Side-chain changes in a minibinder for the cyclin-dependent kinases regulatory subunit

The target was the eukaryotic cyclin-dependent kinases regulatory subunit.

Target sequence: MSADQIQYSEKYFDAVYEYRHVILPAELTKLVPKSHLMTETEWRNLGVQQSPGWVHYMMHAPEPHVILFRRPRTDLPDPASTTSAAASGTSNNPDASKITNNVSVQG

Starting binder sequence: QSFFKYGKIIQSFRKPSDEEAREIFYRYVQRMKNADSEEEFEKILEEARKELREVLEKEYGLGFTIILHEDENGNVINIVLLVFKQ

Modelled complex:
């Protein structure tokens, strides 16, 4: 029900991680813990549906409806920053991001 | 020395307003890269939030947030502007 109103962003990247955020409707936002980062079980219980491996890595108190996720990169090729290491994205996720890449890194 | 030693700007935009937001955001990021202290950095960041609020929220009805990514020592290494529909 309220889970149908969750907005899922496209993925965006740095050298190490891929990121995604979700935008929660107000009724789910009030259920988000304010004292700890959510485990996979906790955010699945809110109705967030995405592949395993996503980590709620940061609490962003000014906008509590924005839930920030990251995981090791799963895409190919990976524009590594310092070591020129390309992260080979062997993804085991059913979460198929079918949209184009996010904006690239600029210095 | 600069507070912001390495910076990657990761932006996610969804609307034609993106060019205006991008231009504003990049100007502030340049100032933040050159900040001489954490106090100056945070002041510039708050100025960026105020101007982006005027454009994104008030003019276009879009939500936004700015995320700071830090390394293990607490240094800011990436600044990300997220823009989303409300």

All structures and mutation effects described here were computed predictions, not measurements.

1. The first mutant changed binder glycine 7 to histidine and histidine 69 to isoleucine, and it came out behind the starting design, the initial baseline, in the prediction. Gly7 had no stable target contact, but His69, on the binder's second strand, had packed against target Tyr19 and hydrogen-bonded to target Tyr57. Isoleucine cannot make that bond, a possible reason why the mutant could not be reliably placed on the target.

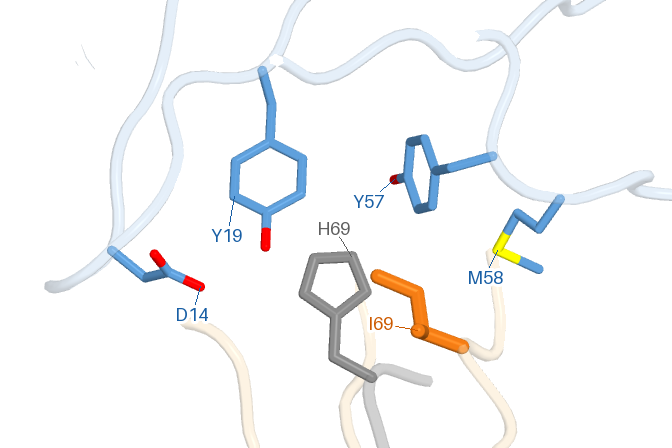
Histidine 69 to isoleucine near target Tyr19 and Tyr57, with the old side chain gray, the new one orange and target residues blue. The close-ups each come from a single predicted structure, whose polar contacts are dashed; some don't hold up in repeat predictions, and the text doesn't count them.

2. Changing leucine 82 to isoleucine and phenylalanine 84 to methionine left predicted binding about the same, and neither mutation was kept. On the third strand, Leu82 had contacted target Tyr12 and His21, and Phe84 had rested against target Ile23 and Val66. In a shifted pose, Ile82 retained His21, while Met84 only grazed His21 and Ile23. The sparser contacts did not explain the level result.

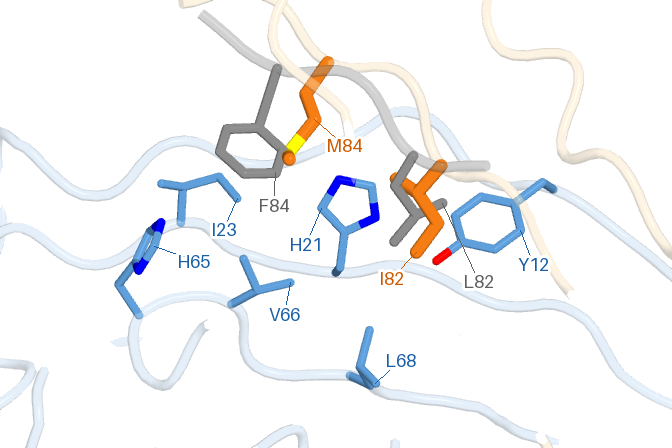
Leucine 82 to isoleucine and phenylalanine 84 to methionine, with target Tyr12, His21, Ile23 and Val66.

3. A mutant combining lysine 8 to arginine, isoleucine 10 to methionine, lysine 33 to arginine and lysine 85 to alanine scored about even with the baseline, which stayed. The pose shifted, binder position 10 lost its packing against target Tyr12, and position 85 lost its backbone hydrogen bond to target Gln7. Neither contact appeared essential here. Binder positions 8 and 33 had no lasting contacts before or after.

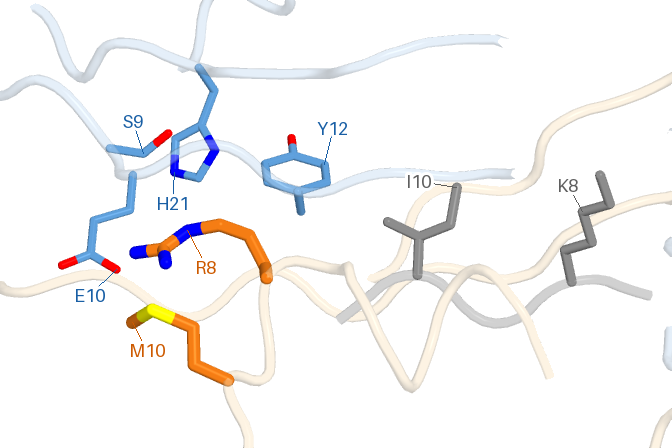
Lysine 8 to arginine and isoleucine 10 to methionine, with target Glu10 and Tyr12.

4. Together, tyrosine 26 to phenylalanine, lysine 33 to arginine, phenylalanine 84 to histidine and lysine 85 to leucine were predicted to impair binding. No dependable pose emerged. The two helix positions, 26 and 33, had not engaged the target, so suspicion fell on the others. Histidine, being more polar than phenylalanine, may have suited target Ile23 and Val66 less well.

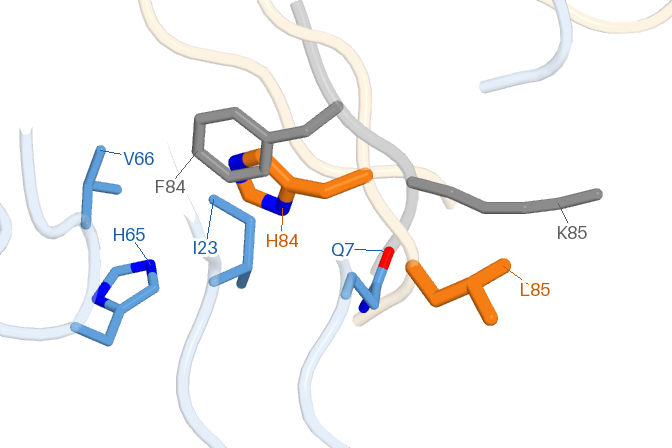
Phenylalanine 84 to histidine and lysine 85 to leucine, with target Gln7, Ile23 and Val66.

5. With isoleucine 10 to phenylalanine, serine 12 to threonine, threonine 65 to alanine and phenylalanine 84 to tyrosine, the modelled interface improved greatly, and this mutant became the baseline. In a shifted pose, binder Tyr84 preserved the packing against target Ile23 and Val66 and added packing and a hydrogen bond with target His65. Tyrosine offers both a ring for nonpolar neighbours and a hydroxyl for a polar one. Binder Phe10 kept target Tyr12 and reached Asn102 and Val103 in the target's tail. Binder Ala65 gave up threonine's hydrogen bond to target His60, and binder Thr12 made no stable contact. No single mutation could be given the credit.

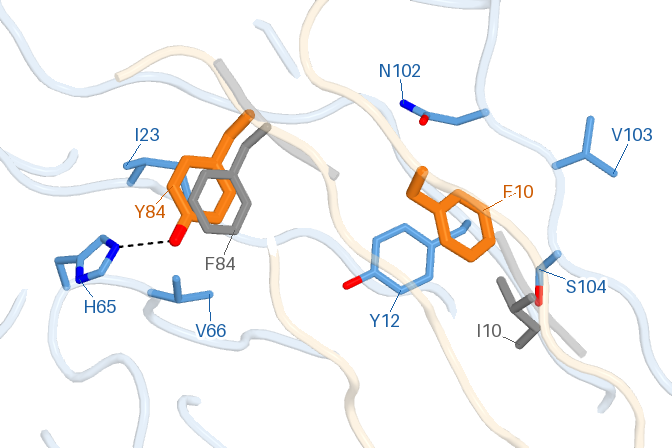
Phenylalanine 84 to tyrosine and isoleucine 10 to phenylalanine, with target Tyr12, Ile23, His65, Asn102 and Val103.

6. Mutating tyrosine 6 to lysine, phenylalanine 64 to arginine, alanine 65 to tyrosine and isoleucine 66 to glutamine gave a design far inferior by the score. Binder residues 64 to 66 had only brushed target His60 and Glu63. Tyrosine may have crowded that spot, or losing two hydrophobic side chains may have unsettled the strand, but there was no trustworthy pose to inspect.

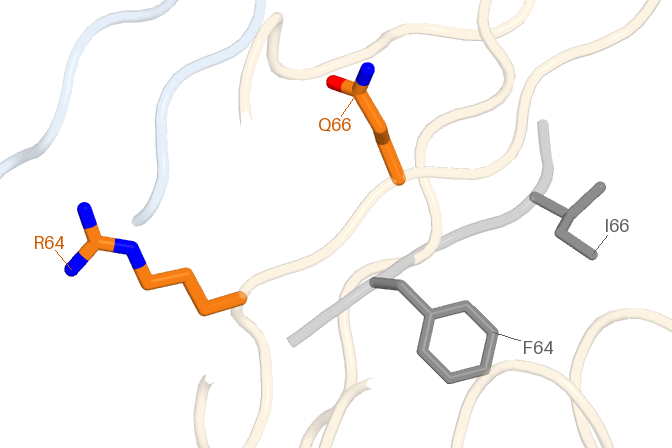
Isoleucine 66 to glutamine and phenylalanine 64 to arginine, overlaid on the baseline pose, with no target residue near enough to draw.

7. Lysine 5 to aspartate with alanine 65 to arginine made the design much less likely to bind, by the model. Binder Lys5 had merely skimmed target Gly107, while Ala65 lay beside target His60 and Glu63. Arginine might have paired with that glutamate, yet the mutant's placement was uncertain, perhaps because a long side chain had too little room.

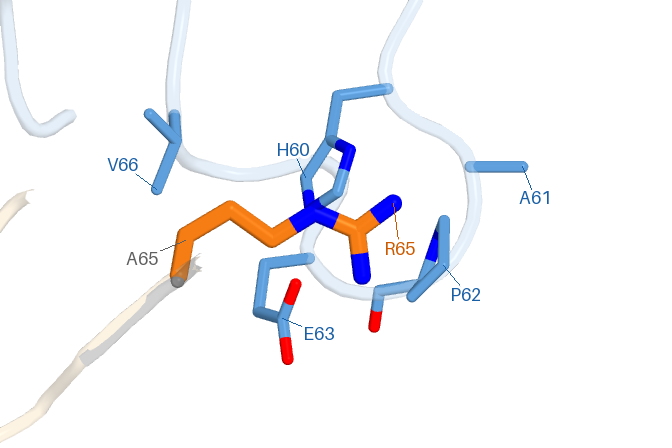
Alanine 65 to arginine, overlaid on the baseline pose, with target His60 and Glu63.

8. The combination of phenylalanine 10 to serine, alanine 65 to threonine, histidine 69 to glutamine and tyrosine 84 to leucine came out far behind in the prediction. It removed the rings that had met target Tyr12, Tyr19 and Ile23, along with the hydroxyl suited to target His65. No reliable complex was obtained, and these simultaneous losses could not be weighed separately.

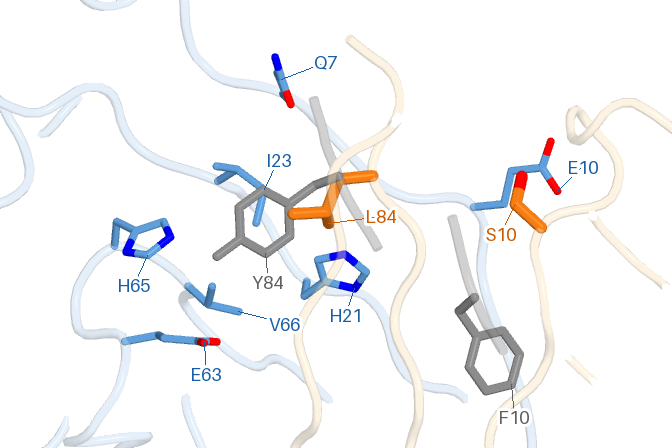
Tyrosine 84 to leucine and phenylalanine 10 to serine, with target Ile23, His65 and Val66.

9. The modelled interface deteriorated sharply with arginine 14 to methionine and leucine 82 to phenylalanine. Binder Arg14, in a loop, had no regular partner on the target, whereas Leu82 had lain against target His21. The pose became uncertain, possibly because a rigid ring fitted poorly where leucine, and earlier isoleucine, had been accommodated.

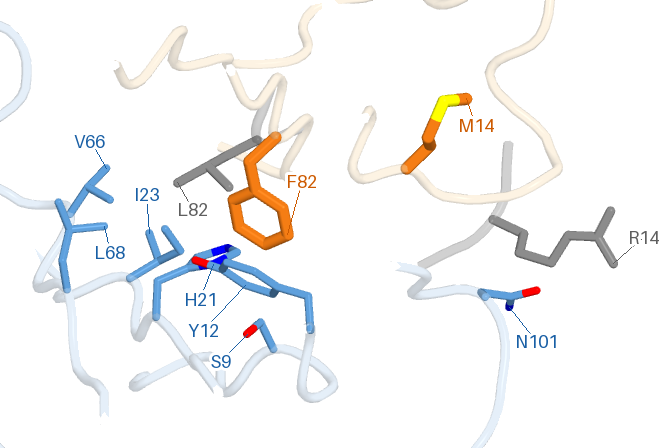
Leucine 82 to phenylalanine and arginine 14 to methionine, overlaid on the baseline pose, with target Tyr12, His21 and Ile23.

10. Phenylalanine 10 to alanine and proline 16 to phenylalanine were predicted to improve binding, and both were carried into the new baseline. The binder adopted a different pose, in which its Ala10 still met target Tyr12 but the contacts with target Asn102 and Val103 were gone. Binder position 16 had no stable contact in either form. A smaller residue may have let the first strand settle differently, although removing proline could also have relaxed the adjoining loop.

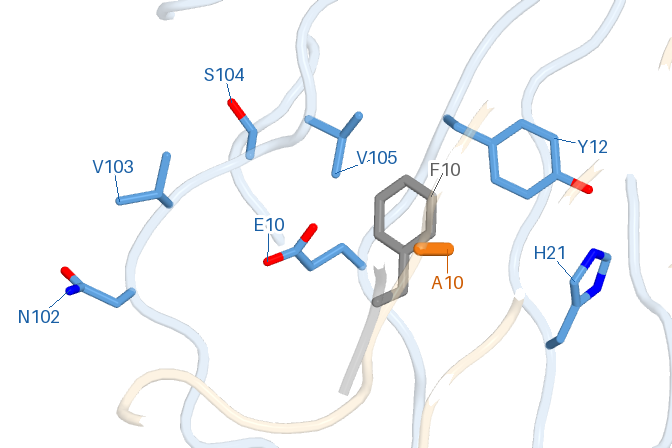
Phenylalanine 10 to alanine, with target Tyr12, Asn102 and Val103.

11. A mutant carrying lysine 8 to leucine, isoleucine 9 to valine, alanine 65 to threonine and tyrosine 84 to isoleucine was markedly inferior by the score. In the baseline, Lys8 had leaned on target Tyr12, Ala65 on target Glu63, and Tyr84 on target Ile23 and His65. Isoleucine lacks tyrosine's reach and hydroxyl, a plausible contributor to the absence of a convincing pose.

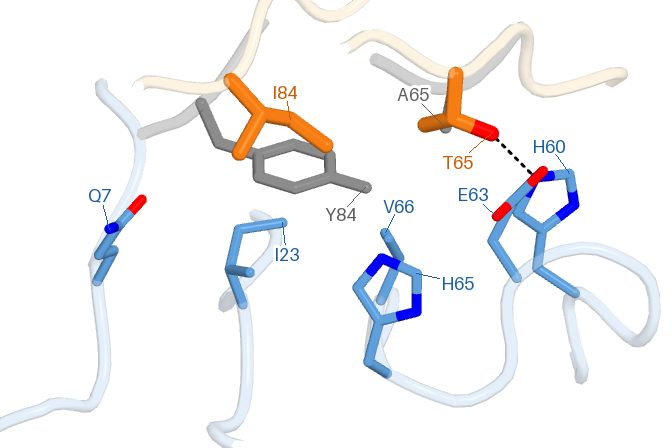
Tyrosine 84 to isoleucine and alanine 65 to threonine, with target Ile23, Glu63 and His65.

12. Pairing isoleucine 67 to valine with tyrosine 84 to leucine was predicted to impair binding severely. Binder Ile67 had packed against His21 and Leu68 on the target's strands. Valine shortened that side chain, while leucine could not reproduce the hydrogen bond from Tyr84 to target His65. Either loss might explain why the mutant found no secure placement.

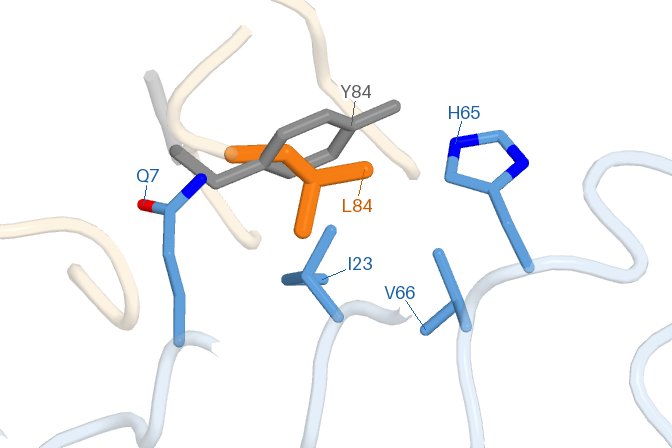
Tyrosine 84 to leucine, overlaid on the baseline pose, with target Ile23, His65 and Val66.

13. After mutation of isoleucine 9 to proline, alanine 10 to isoleucine, arginine 14 to histidine and lysine 15 to arginine, the design was less likely to bind, by the model. Only Ala10 had consistently touched the target, at Tyr12, and Ile10 lost that contact as the pose shifted. Proline, lacking a backbone amide hydrogen, may also have distorted the first strand.

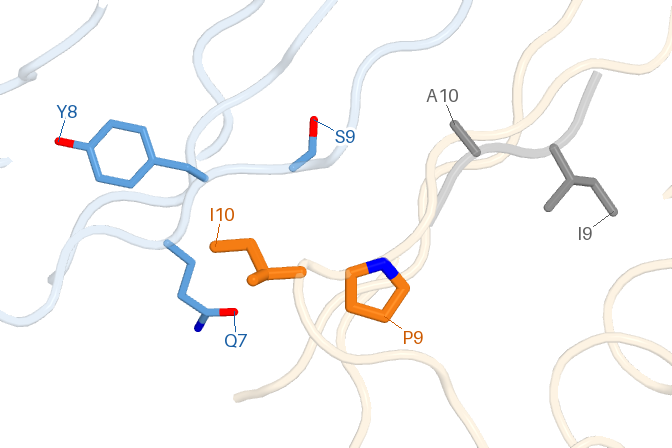
Alanine 10 to isoleucine and isoleucine 9 to proline, with the old binder overlaid on the new pose beside target Gln7, Tyr8 and Ser9.

14. The prediction was essentially unchanged by isoleucine 9 to glutamate, arginine 14 to lysine, leucine 68 to alanine and histidine 69 to serine, so the baseline stood. Binder His69 had hydrogen-bonded to target Tyr12 and Tyr57 and packed against Tyr12 and Tyr19. In a different pose, Ser69 kept the Tyr19 contact and the Tyr57 bond, suggesting that a small polar residue could serve. Binder position 68 remained in faint contact with target Met58.

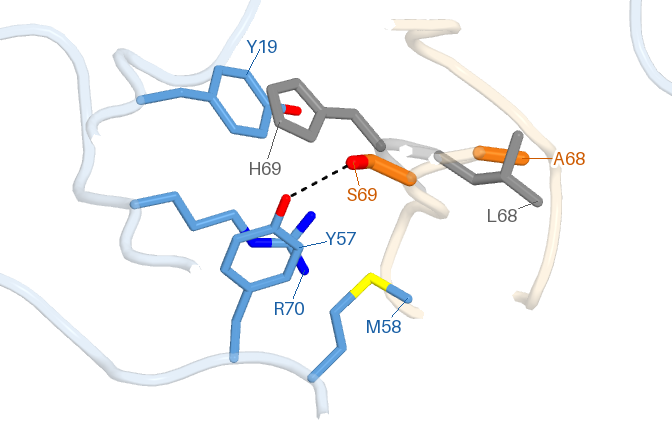
Histidine 69 to serine and leucine 68 to alanine, with the old binder overlaid on the new pose beside target Tyr19, Tyr57 and Met58.

15. Lysine 8 to arginine plus tyrosine 84 to phenylalanine came out behind in the prediction. In an altered pose, binder Phe84 lay against target Ile23 and Val66 but had no bond to target His65. This supported a role for the hydroxyl without isolating it, since binder Arg8 also left target Tyr12 and only grazed target Phe13 and Asn92.

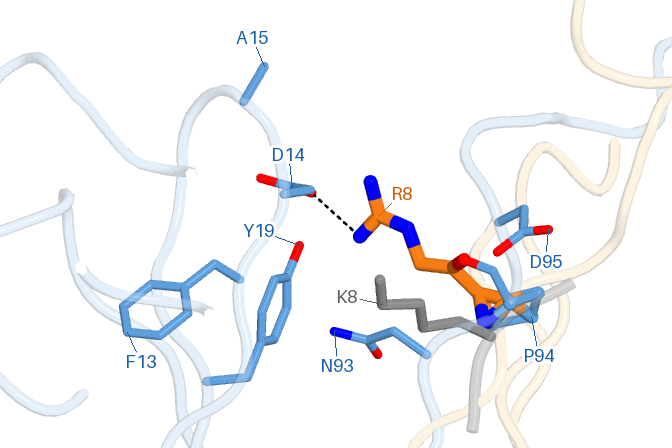
Lysine 8 to arginine, with the old binder overlaid on the new pose beside target Phe13, Asp14 and Tyr19.

16. With tyrosine 6 to phenylalanine and isoleucine 67 to arginine, the modelled interface deteriorated greatly, leaving no credible pose. Binder Tyr6 had made no persistent contact, so the likelier cause was a long, charged side chain where Ile67 had met target His21 and Leu68. Burying a charge without a partner is generally costly.

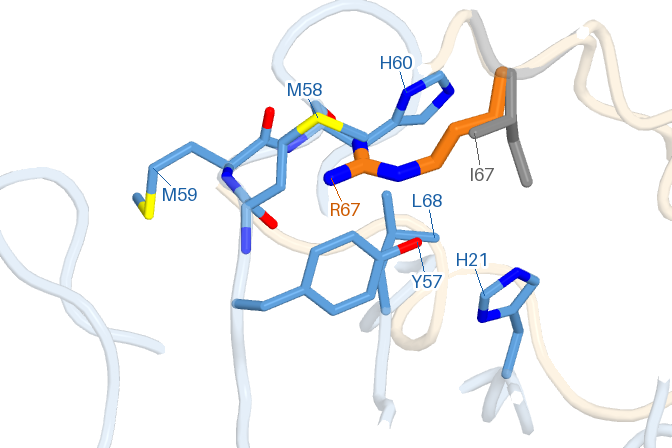
Isoleucine 67 to arginine, overlaid on the baseline pose, with target His21, Met58 and Leu68.

17. Changing lysine 8 to arginine, alanine 10 to leucine, threonine 12 to aspartate and histidine 69 to arginine made binding far less likely, by the model. Binder Thr12 had hydrogen-bonded to target Gln7 and nestled against target Gln7, Tyr8 and Ser9, while the other three residues had all contacted target Tyr12. New charge and bulk may have disturbed both patches, though the pose was too uncertain to tell.

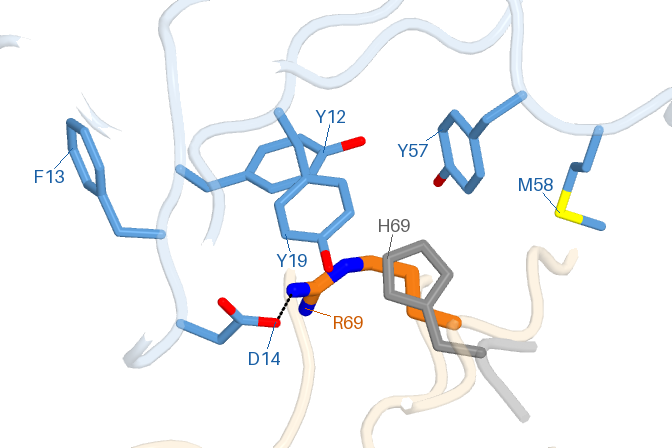
Histidine 69 to arginine, with target Tyr12, Tyr19 and Tyr57.

The best design overall was mutant 10, far superior to the start by the score and with a confidently predicted interface. Its net mutations were isoleucine 10 to alanine, serine 12 to threonine, proline 16 to phenylalanine, threonine 65 to alanine and phenylalanine 84 to tyrosine.

Final binder sequence: QSFFKYGKIAQTFRKFSDEEAREIFYRYVQRMKNADSEEEFEKILEEARKELREVLEKEYGLGFAIILHEDENGNVINIVLLVYKQ

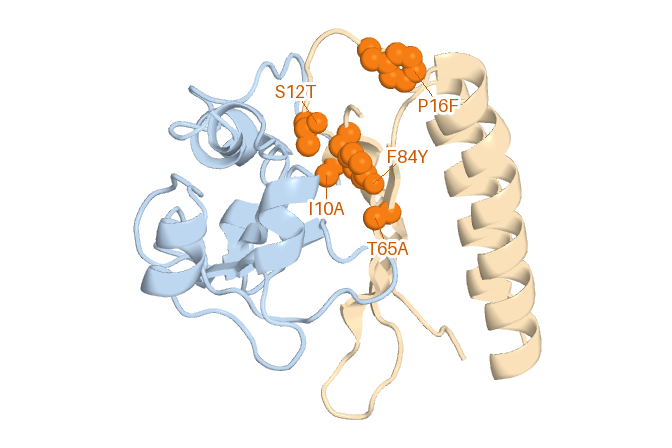
The final complex, with the target pale blue, the binder pale orange and side chains that differ from the start as orange spheres.

Because mutations always came in groups, individual preferences remained inferences. The predictions favored tyrosine at binder position 84, meeting target Ile23 and hydrogen-bonding to target His65, and aliphatic residues at 67 and 82 against target His21, Ile23 and Leu68. Binder position 69 suited a hydrogen-bond partner for target Tyr57, either histidine or serine. Alanine was favored at binder positions 10 and 65, and threonine at 12 beside target Gln7. Binder Lys8 and Val80 added packing against target Tyr12, while backbone hydrogen bonds joined binder Gln11 to target Glu10 and binder Lys85 to target Gln7. The predictions argued against bulk at binder position 65, arginine at 67 or 69, isoleucine at 69, phenylalanine at 82 and giving up the tyrosine at 84.